Side-Chain Requirements of a Nanobody Binding Site on Glycerol-3-Phosphate Cytidylyltransferase

The site examined on glycerol-3-phosphate cytidylyltransferase poses a problem of mixed chemistry. Its helix, strands and loops present nonpolar side chains beside carboxylates and exposed backbone, so a binder has to cover the greasy surface without stranding polar groups away from water. All structures and binding outcomes described here were computed, and none was measured.

Target sequence: MKIGVYPMVADILHTVHVIAIEEAKKQCDYLIVALHCCPNYKNPVQTIYERYMQLRAIKYVDEVIPYENINDVENMLRSLCFDIYFLGEDYKDKDWECRDVVVGLGKEIVYLSRQHIYSSTNLKKRIVSHQVGE

Starting nanobody sequence: EVQLVESGGGLVQPGGSLRLSCAASGGTISNSRMGWFRQAPGKEREFVAAIMVIGDRTAYADSVKGRFTISADNSKNTAYLQMNSLKPEDTAVYYCAKLRFLGKFDWGQGTLVTVSS

In silico complex, binder last:
């Protein structure tokens, strides 16, 4: 059984998230979404509970595990018994969160293509434009 | 919150074997990730082994691979650590852990393992 881990914030879950999750699931047998509770670089609109409930409803997601901070995530990752770590392609040349832990564990790292025009930013713009236009 | 009680620690000679037990109460381990960590005097707590109970998947620190085996018995609500070919550097307090929400762990109180001639 090949176990994958995919960290994400998943604020306002929509099409781009589902496509990326499906692509990850094609490459493993059991997909864990590691849900970042309180990212330092973002201010999520939805609560952790709202984001958790949305993710667990996606048929490609086998488990959702929330985490709060970097200290917790290292021990959590060591305990997940995973084989493959997924990231968006944008992270390929960056020093992403937990990189040292994942590399030190010798796990496969897969960068998922980000080729979709429907981003959270564009969705927010569309919502605002719809309200004004009515 | 789950209560974890470790047992089976003691004094053992190098090359010997010891089996640690971690009995859980106040919750089941059947859908859990259980782990063992250890802390030697003057050192940071370090990862030893983990098991995904439902999938029977395990992970080990490099320093213990091939010598230690983690397992779980759902009917007894207990996790185990079989330690073989023990070395003096394995001397530590061993802690059982259960992964819970938000990446936190429930921790046991620890059991001392001393490997000495």
């Amino acid at each position: 059984m090949k176990i994958g881990v995919y960290p994400m914030v998943a604020d306002i879950l929509h099409t781009v998230h589902v496509i990326a999750i499906e692509e990850a699931k094609k490459q493993c047998d059991y997909l864990i979404v590691a849900l970042h509770c309180c990212p330092n670089y973002k201010n999520p609109v939805q609560t952790i509970y709202e984001r958790y409930m949305q993710l667990r409803a996606i048929k490609y997601v086998d488990e959702v595990i929330p985490y709060e901070n970097i200290n917790d995530v290292e021990n959590m990752l060591r305990s997940l018994c995973f084989d493959i770590y997924f990231l968006g392609e944008d992270y390929k040349d960056k020093d992403w969160e937990c990189r040292d832990v994942v590399v030190g564990l010798g796990k496969e790292i897969v960068y998922l293509s980000r080729q979709h025009i429907y981003s959270s930013t564009n969705l927010k713009k569309r919502i605002v434009s719809h309200q004004v236009g009515e | 919150e789950v209560q974890l009680v470790e047992s089976g620690g003691g004094l053992v000679q190098p090359g010997g074997s010891l089996r640690l037990s971690c009995a859980a109460s106040g919750g089941t381990i059947s859908n859990s990730r259980m782990g063992w960590f250890r802390q030697a005097p003057g050192k940071e707590r370090e990862f030893v082994a983990a098991i995904m109970v439902i999938g029977d998947r395990t992970a080990y620190a490099d320093s213990v691979k091939g010598r230690f085996t983690i397992s779980a018995d759902n009917s007894k609500n207990t996790a185990y650590l079989q330690m073989n070919s023990l070395k003096p550097e394995d001397t530590a307090v061993y802690y059982c852990a259960k992964l819970r929400f938000l990446g936190k762990f429930d921790w046991g109180q620890g059991t001392l393992v001393t490997v000495s001639s």

Residues are numbered sequentially along each chain, without an antibody numbering scheme. In the starting model, the nanobody's CDR2 lay near the target's N-terminus and Tyr30, while CDR3 ran beside target Pro66 and, with the framework, covered the helix bearing Asn75 to Ser79. Each candidate was made from, and compared with, the best design so far, termed the baseline. All changes were in the binder.

1. For the F105T variant, predicted binding deteriorated sharply. Phe105 in CDR3 had rested against Asn75 and Ser79 of the target helix, and with threonine the complex could not be modelled reliably. A short, polar side chain probably could not replace the broad face of the ring.

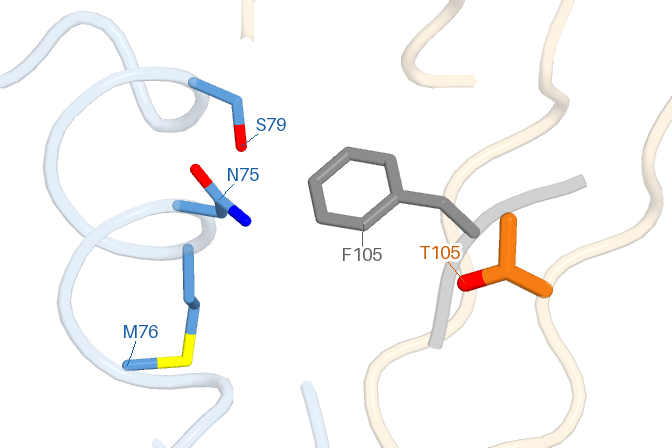
The F105T change beside target Asn75, Met76 and Ser79, with the old side chain in gray, the new one in orange and target residues in blue. Here and below, any dashes link polar atoms that lie close in one sampled model; the text follows the consensus of the predictions, so the two can differ.

2. Edited by M52F, the binder was predicted to bind more strongly. Met52 in CDR2 had met only target Tyr30, whereas phenylalanine also reached Ile3 and Cys81. Fuller coverage of this nonpolar patch apparently outweighed the loss of a hydrogen bond from binder Arg57 to the Cys81 backbone. This candidate became the baseline.

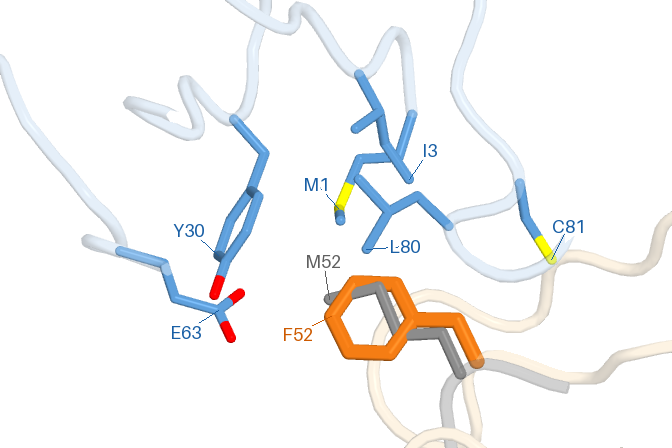
The M52F change with target Ile3, Tyr30 and Cys81.

3. Under F52Y, predicted affinity went down. Tyrosine gave up the contact with target Ile3 and only grazed Tyr30, Glu63 and Cys81, while binder Leu102 lost its backbone hydrogen bond to Pro66. The added hydroxyl may have kept the ring from settling into the patch.

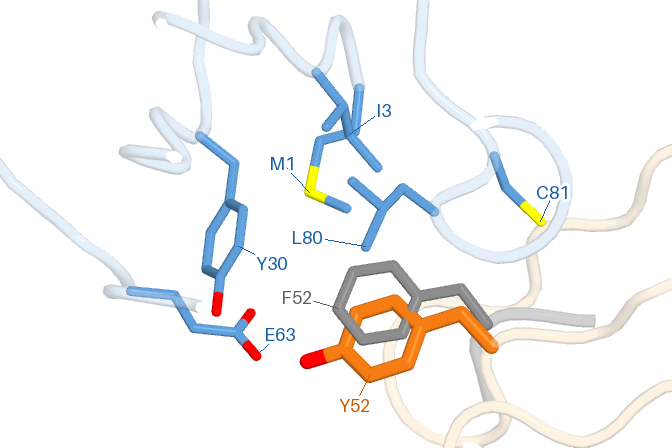
The F52Y change with target Ile3, Tyr30, Glu63 and Cys81.

4. For F52Y/L99F/L102V/F105L, modelled binding deteriorated greatly. No dependable arrangement of the complex emerged. Besides repeating the tyrosine, this candidate altered CDR3 residues that had covered target Met76 (Leu99), Pro66 and Glu68 (Leu102), and the helix (Phe105), so the large loss could not be assigned to one change.

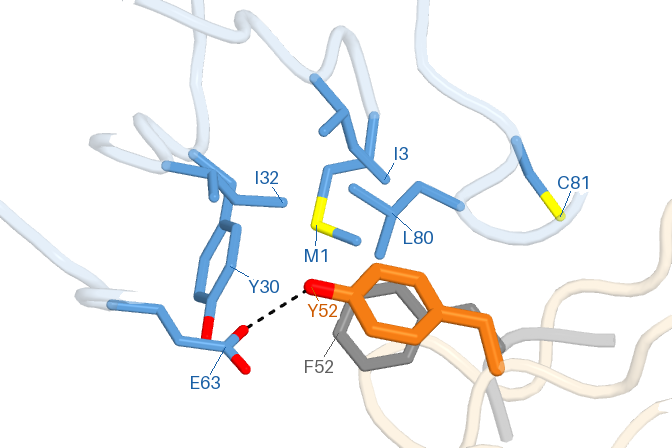
The F52Y change of this candidate with target Ile3, Tyr30 and Cys81.

5. With G55F, the binder was expected to bind far more strongly. Gly55 in CDR2 had merely brushed target Met1, but phenylalanine lay against both Met1 and Tyr30. The ring probably buried nonpolar surface that glycine had left open, extending the patch held by binder Phe52. The change was carried into the baseline.

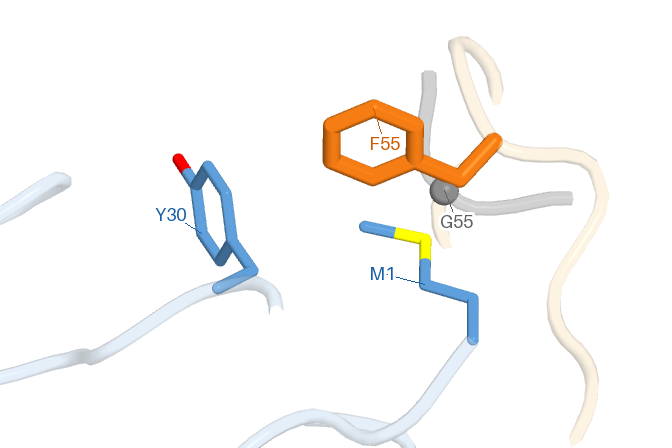
The G55F change with target Met1 and Tyr30.

6. Under R33A/R57G/F101W/L102F, computed affinity fell steeply. The binder could not be placed with confidence. The changes removed the arginines that had paired with target Glu63 and Asp83 and enlarged both CDR3 side chains beside Pro66. Lost salt bridges, crowding or both may have been responsible.

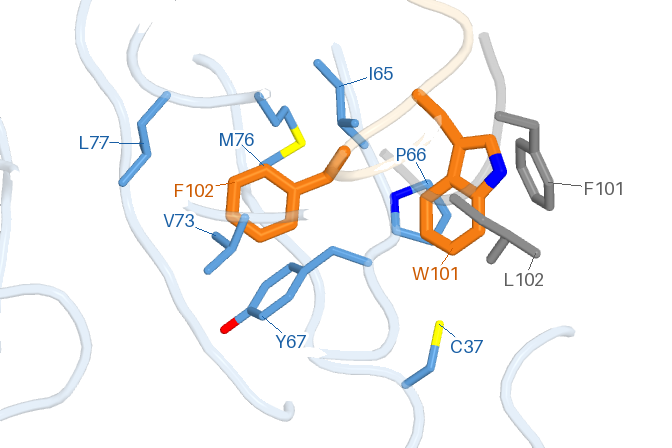
The F101W and L102F changes, laid onto the earlier design's pose, with target Cys37, Pro66 and Tyr67.

7. For F52Y, now in the presence of Phe55, predicted binding deteriorated. Tyrosine formed a hydrogen bond to target Tyr30, and binder Arg57 regained its bond to the Cys81 backbone, but the ring's close fit against Ile3, Tyr30 and Cys81 disappeared. The polar gains apparently did not repay that loss.

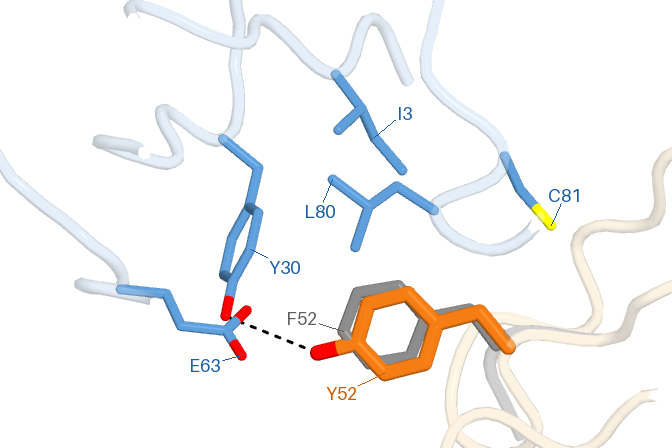
The F52Y change with target Ile3, Tyr30 and Cys81.

8. Edited by R33Y, the binder was predicted to bind about as strongly. Arg33 in CDR1 had formed a salt bridge with target Glu63 and leaned on Leu80. Tyrosine hydrogen-bonded to Glu63, kept Leu80 and added Ile65, which may have offset the missing charge. Elsewhere, binder Arg57 bonded to the Cys81 backbone and Leu102 lost side-chain contact with Pro66. The baseline kept arginine.

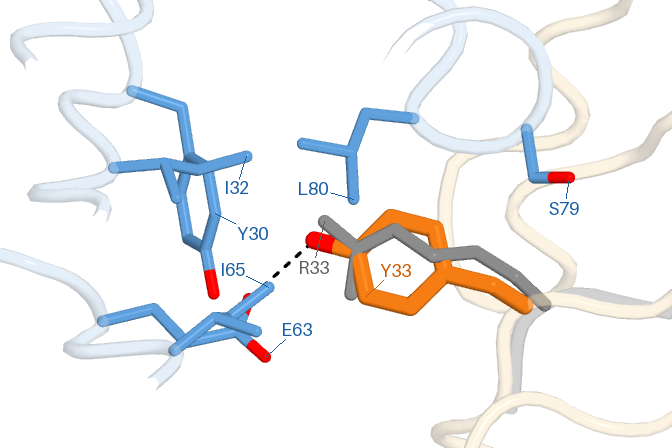
The R33Y change with target Glu63, Ile65 and Leu80.

9. Under L102H, predicted affinity held roughly steady. Leucine had lain against target Pro66 and Glu68, with a backbone bond to Pro66, while histidine made only glancing contacts there. Binder Phe101 gained a contact with target Tyr52, so either this compensated or the leucine had contributed little. The change was not kept.

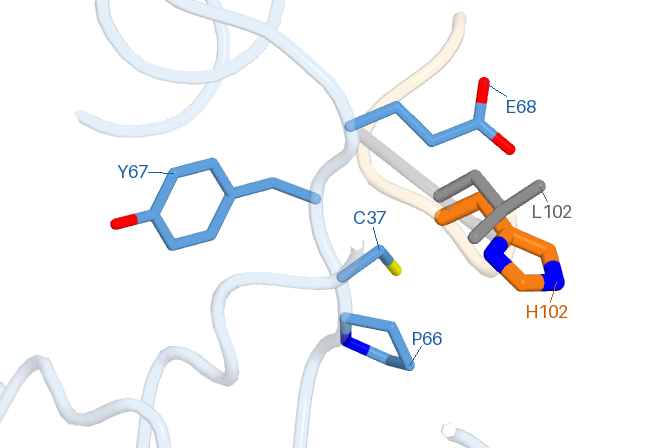
The L102H change with target Cys37, Pro66, Tyr67 and Glu68.

10. For S32A/I54R/R57K/R100G, modelled binding improved. Lys57 in CDR2 preserved arginine's salt bridge to target Asp83, hydrogen bond to the Met1 backbone and contact with Ile3, and it also rested on Cys81. Arg54 only skimmed Tyr30, positions 32 and 100 had no persistent contact before or after, and binder Lys104 drew away from Asp72. These modest shifts did not single out a cause, and all four changes entered the baseline.

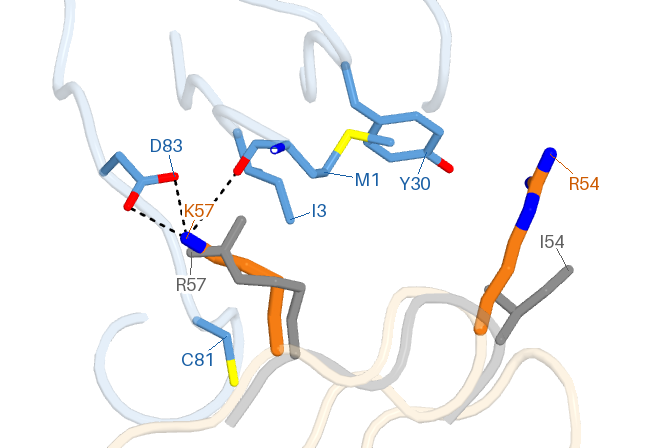
The R57K and I54R changes with target Met1, Ile3, Tyr30, Cys81 and Asp83.

11. With F101L, the binder was expected to bind about as well. In this baseline, neither side chain at this CDR3 position engaged the target consistently, which probably explains the indifference. Phenylalanine was retained.

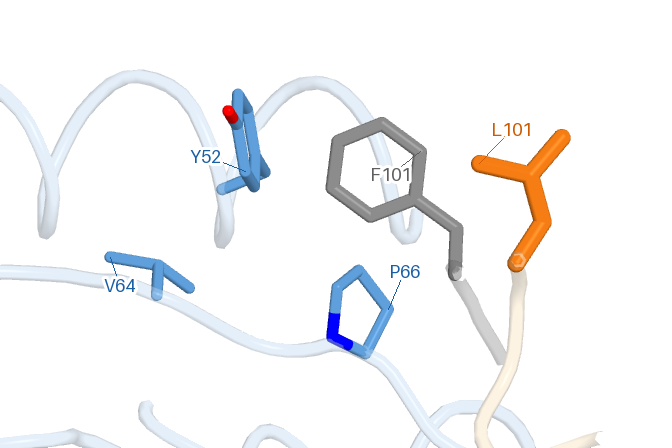
The F101L change with target Tyr52, Val64 and Pro66.

12. Under A50D, computed affinity dropped sharply. Ala50 in CDR2 had sat against target Ser79. Aspartate only loosely approached Arg78, Ser79 and Cys81, and framework Phe37 lost its contact with Asn75. A larger, charged group was probably costly to bury here, since it formed no salt bridge even with Arg78 nearby.

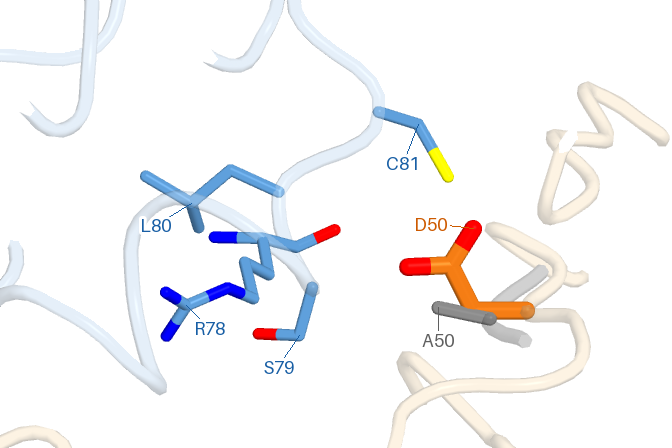
The A50D change with target Arg78, Ser79 and Cys81.

13. For K104S, predicted binding persisted essentially unchanged. Serine abolished the salt bridge from this CDR3 position to target Glu68 and offered no replacement. The pair may have been worth little because water competes well for exposed charges. Lysine remained in the baseline.

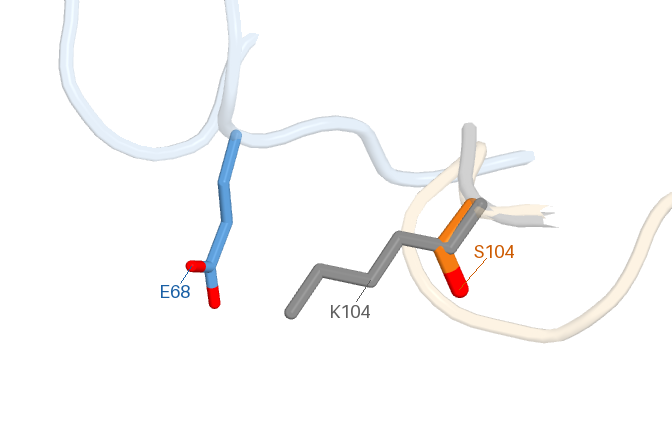
The K104S change with target Glu68.

14. Edited by F52Y/R54L/L99F/G103E, the binder was predicted to bind far less strongly. Tyr52 traded its nonpolar contacts for hydrogen bonds to target Tyr30 and Glu63, Leu54 made no lasting contact, and Phe99 reached Ile65 as well as Met76. Glu103 bonded to the backbone of Glu68 and Asn69, but glycine's backbone bond to Pro66 vanished, as did the salt bridge from binder Lys104. The new contacts may have reflected a displaced CDR3, although no change was isolated.

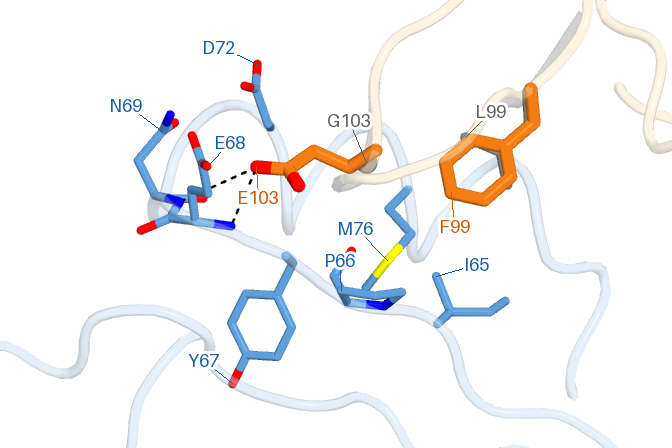
The G103E and L99F changes with target Ile65, Pro66, Glu68, Asn69 and Met76.

15. Under R54W/F55V/L102N/G103V, predicted affinity went down greatly. Trp54 found no stable partner, Val55 kept target Met1 but lost Tyr30, and Asn102 exchanged nonpolar contact for a hydrogen bond to Glu68. Val103 met Tyr67 and Met76 but lacked the backbone bond to Pro66. Binder Phe101 reached target Tyr52, while Leu99 left Met76 and Lys104 left Glu68. Weakened CDR2 coverage and a shifted CDR3 were both plausible causes.

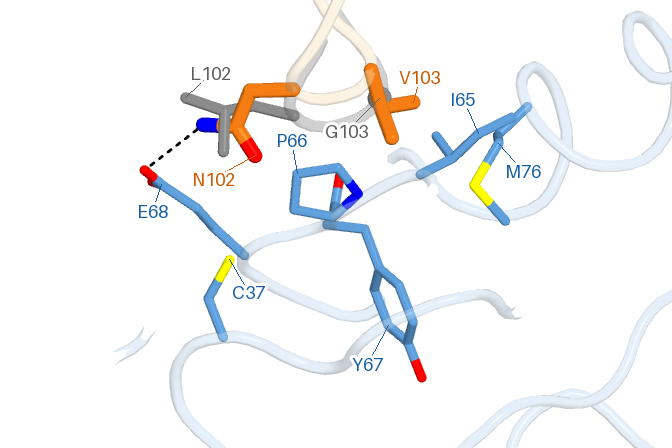
The L102N and G103V changes with target Pro66, Tyr67, Glu68 and Met76.

16. For I51F/L99I/F101D/L102S, modelled binding deteriorated. Position 51 still scarcely met target Cys81, and Ile99 kept Met76 while adding Ser79. Asp101 and Ser102 only brushed Pro66, and binder Gly103 lost its backbone bond to that residue. The polar pair may have loosened the loop, but individual effects were unresolved.

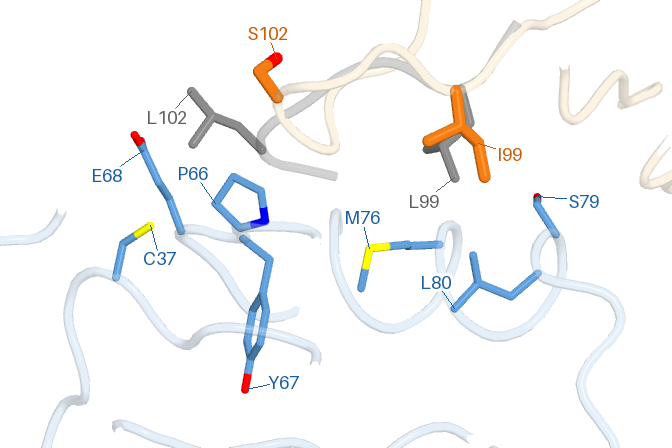
The L99I and L102S changes with target Pro66, Glu68, Met76 and Ser79.

17. With R33Y/F101L/L102M/F105Y, the binder was expected to bind about as strongly. Tyr33 again hydrogen-bonded to target Glu63 amid nonpolar neighbours, Leu101 remained uninvolved, and Met102 added Cys37 to leucine's contacts. Tyr105 kept a ring against Asn75 and Ser79 and hydrogen-bonded to both, while binder Phe52 lost Cys81. The substitutes appeared largely to preserve the roles of the residues they replaced, and the baseline stood.

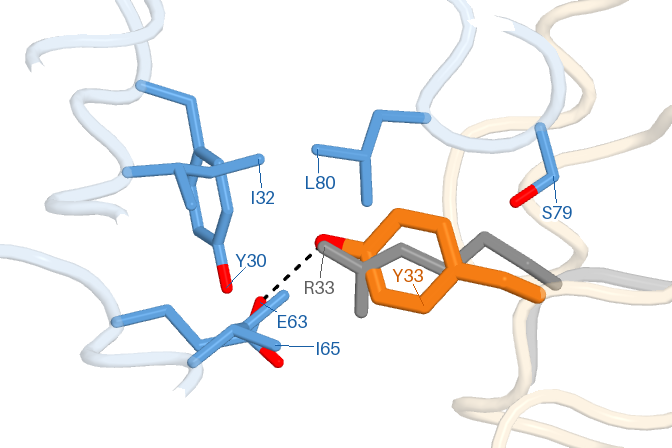
The R33Y change of this candidate with target Ile32, Glu63, Ile65 and Leu80.

18. Under L102I, computed affinity stayed about level. Isoleucine sat more loosely than leucine against target Pro66 and Glu68. As with histidine, the looser fit carried no evident cost, suggesting a tolerant position. The change was not adopted.

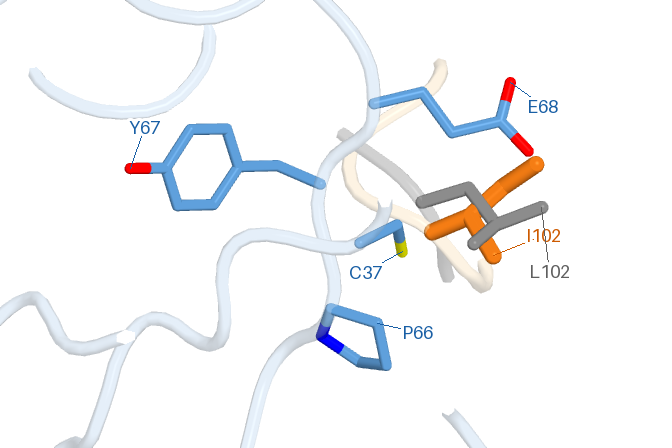
The L102I change with target Pro66, Tyr67 and Glu68.

The best design overall was candidate 10, which combined M52F, G55F and S32A/I54R/R57K/R100G. Its interface was modelled with confidence, and it was predicted to bind far more strongly than the starting nanobody.

Final nanobody sequence: EVQLVESGGGLVQPGGSLRLSCAASGGTISNARMGWFRQAPGKEREFVAAIFVRFDKTAYADSVKGRFTISADNSKNTAYLQMNSLKPEDTAVYYCAKLGFLGKFDWGQGTLVTVSS

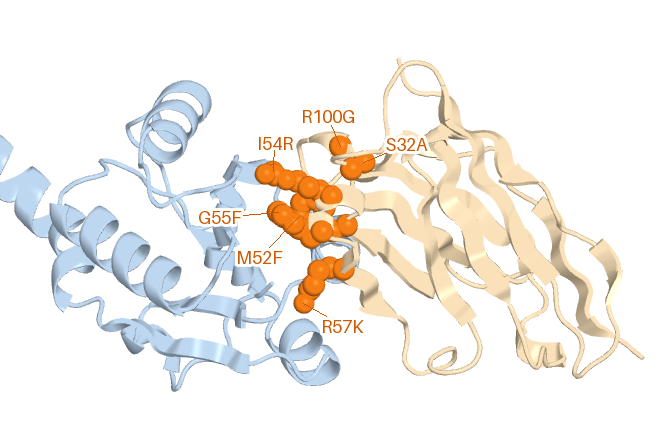
The final complex, with the target in pale blue, the binder in pale orange and side chains that differ from the start as orange spheres.

For this target, the predictions favored, above all, phenylalanines at binder positions 52 and 55, covering the patch formed by target Met1, Ile3, Tyr30 and Cys81. Along the helix they favored an aromatic ring at 105 and a small, uncharged residue at 50. Glycine at 103, with its backbone bond to Pro66, and leucine at 99, against Met76, appeared worth keeping, although both were changed only in combination. Arginine or tyrosine at 33 served target Glu63, and lysine or arginine at 57 served Asp83, while positions 101, 102 and 104 tolerated the single changes tried. The predictions argued against a hydroxyl on the ring at 52, a carboxylate at 50, a small polar residue at 105, and trading a close nonpolar fit on the Tyr30 patch for additional hydrogen bonds.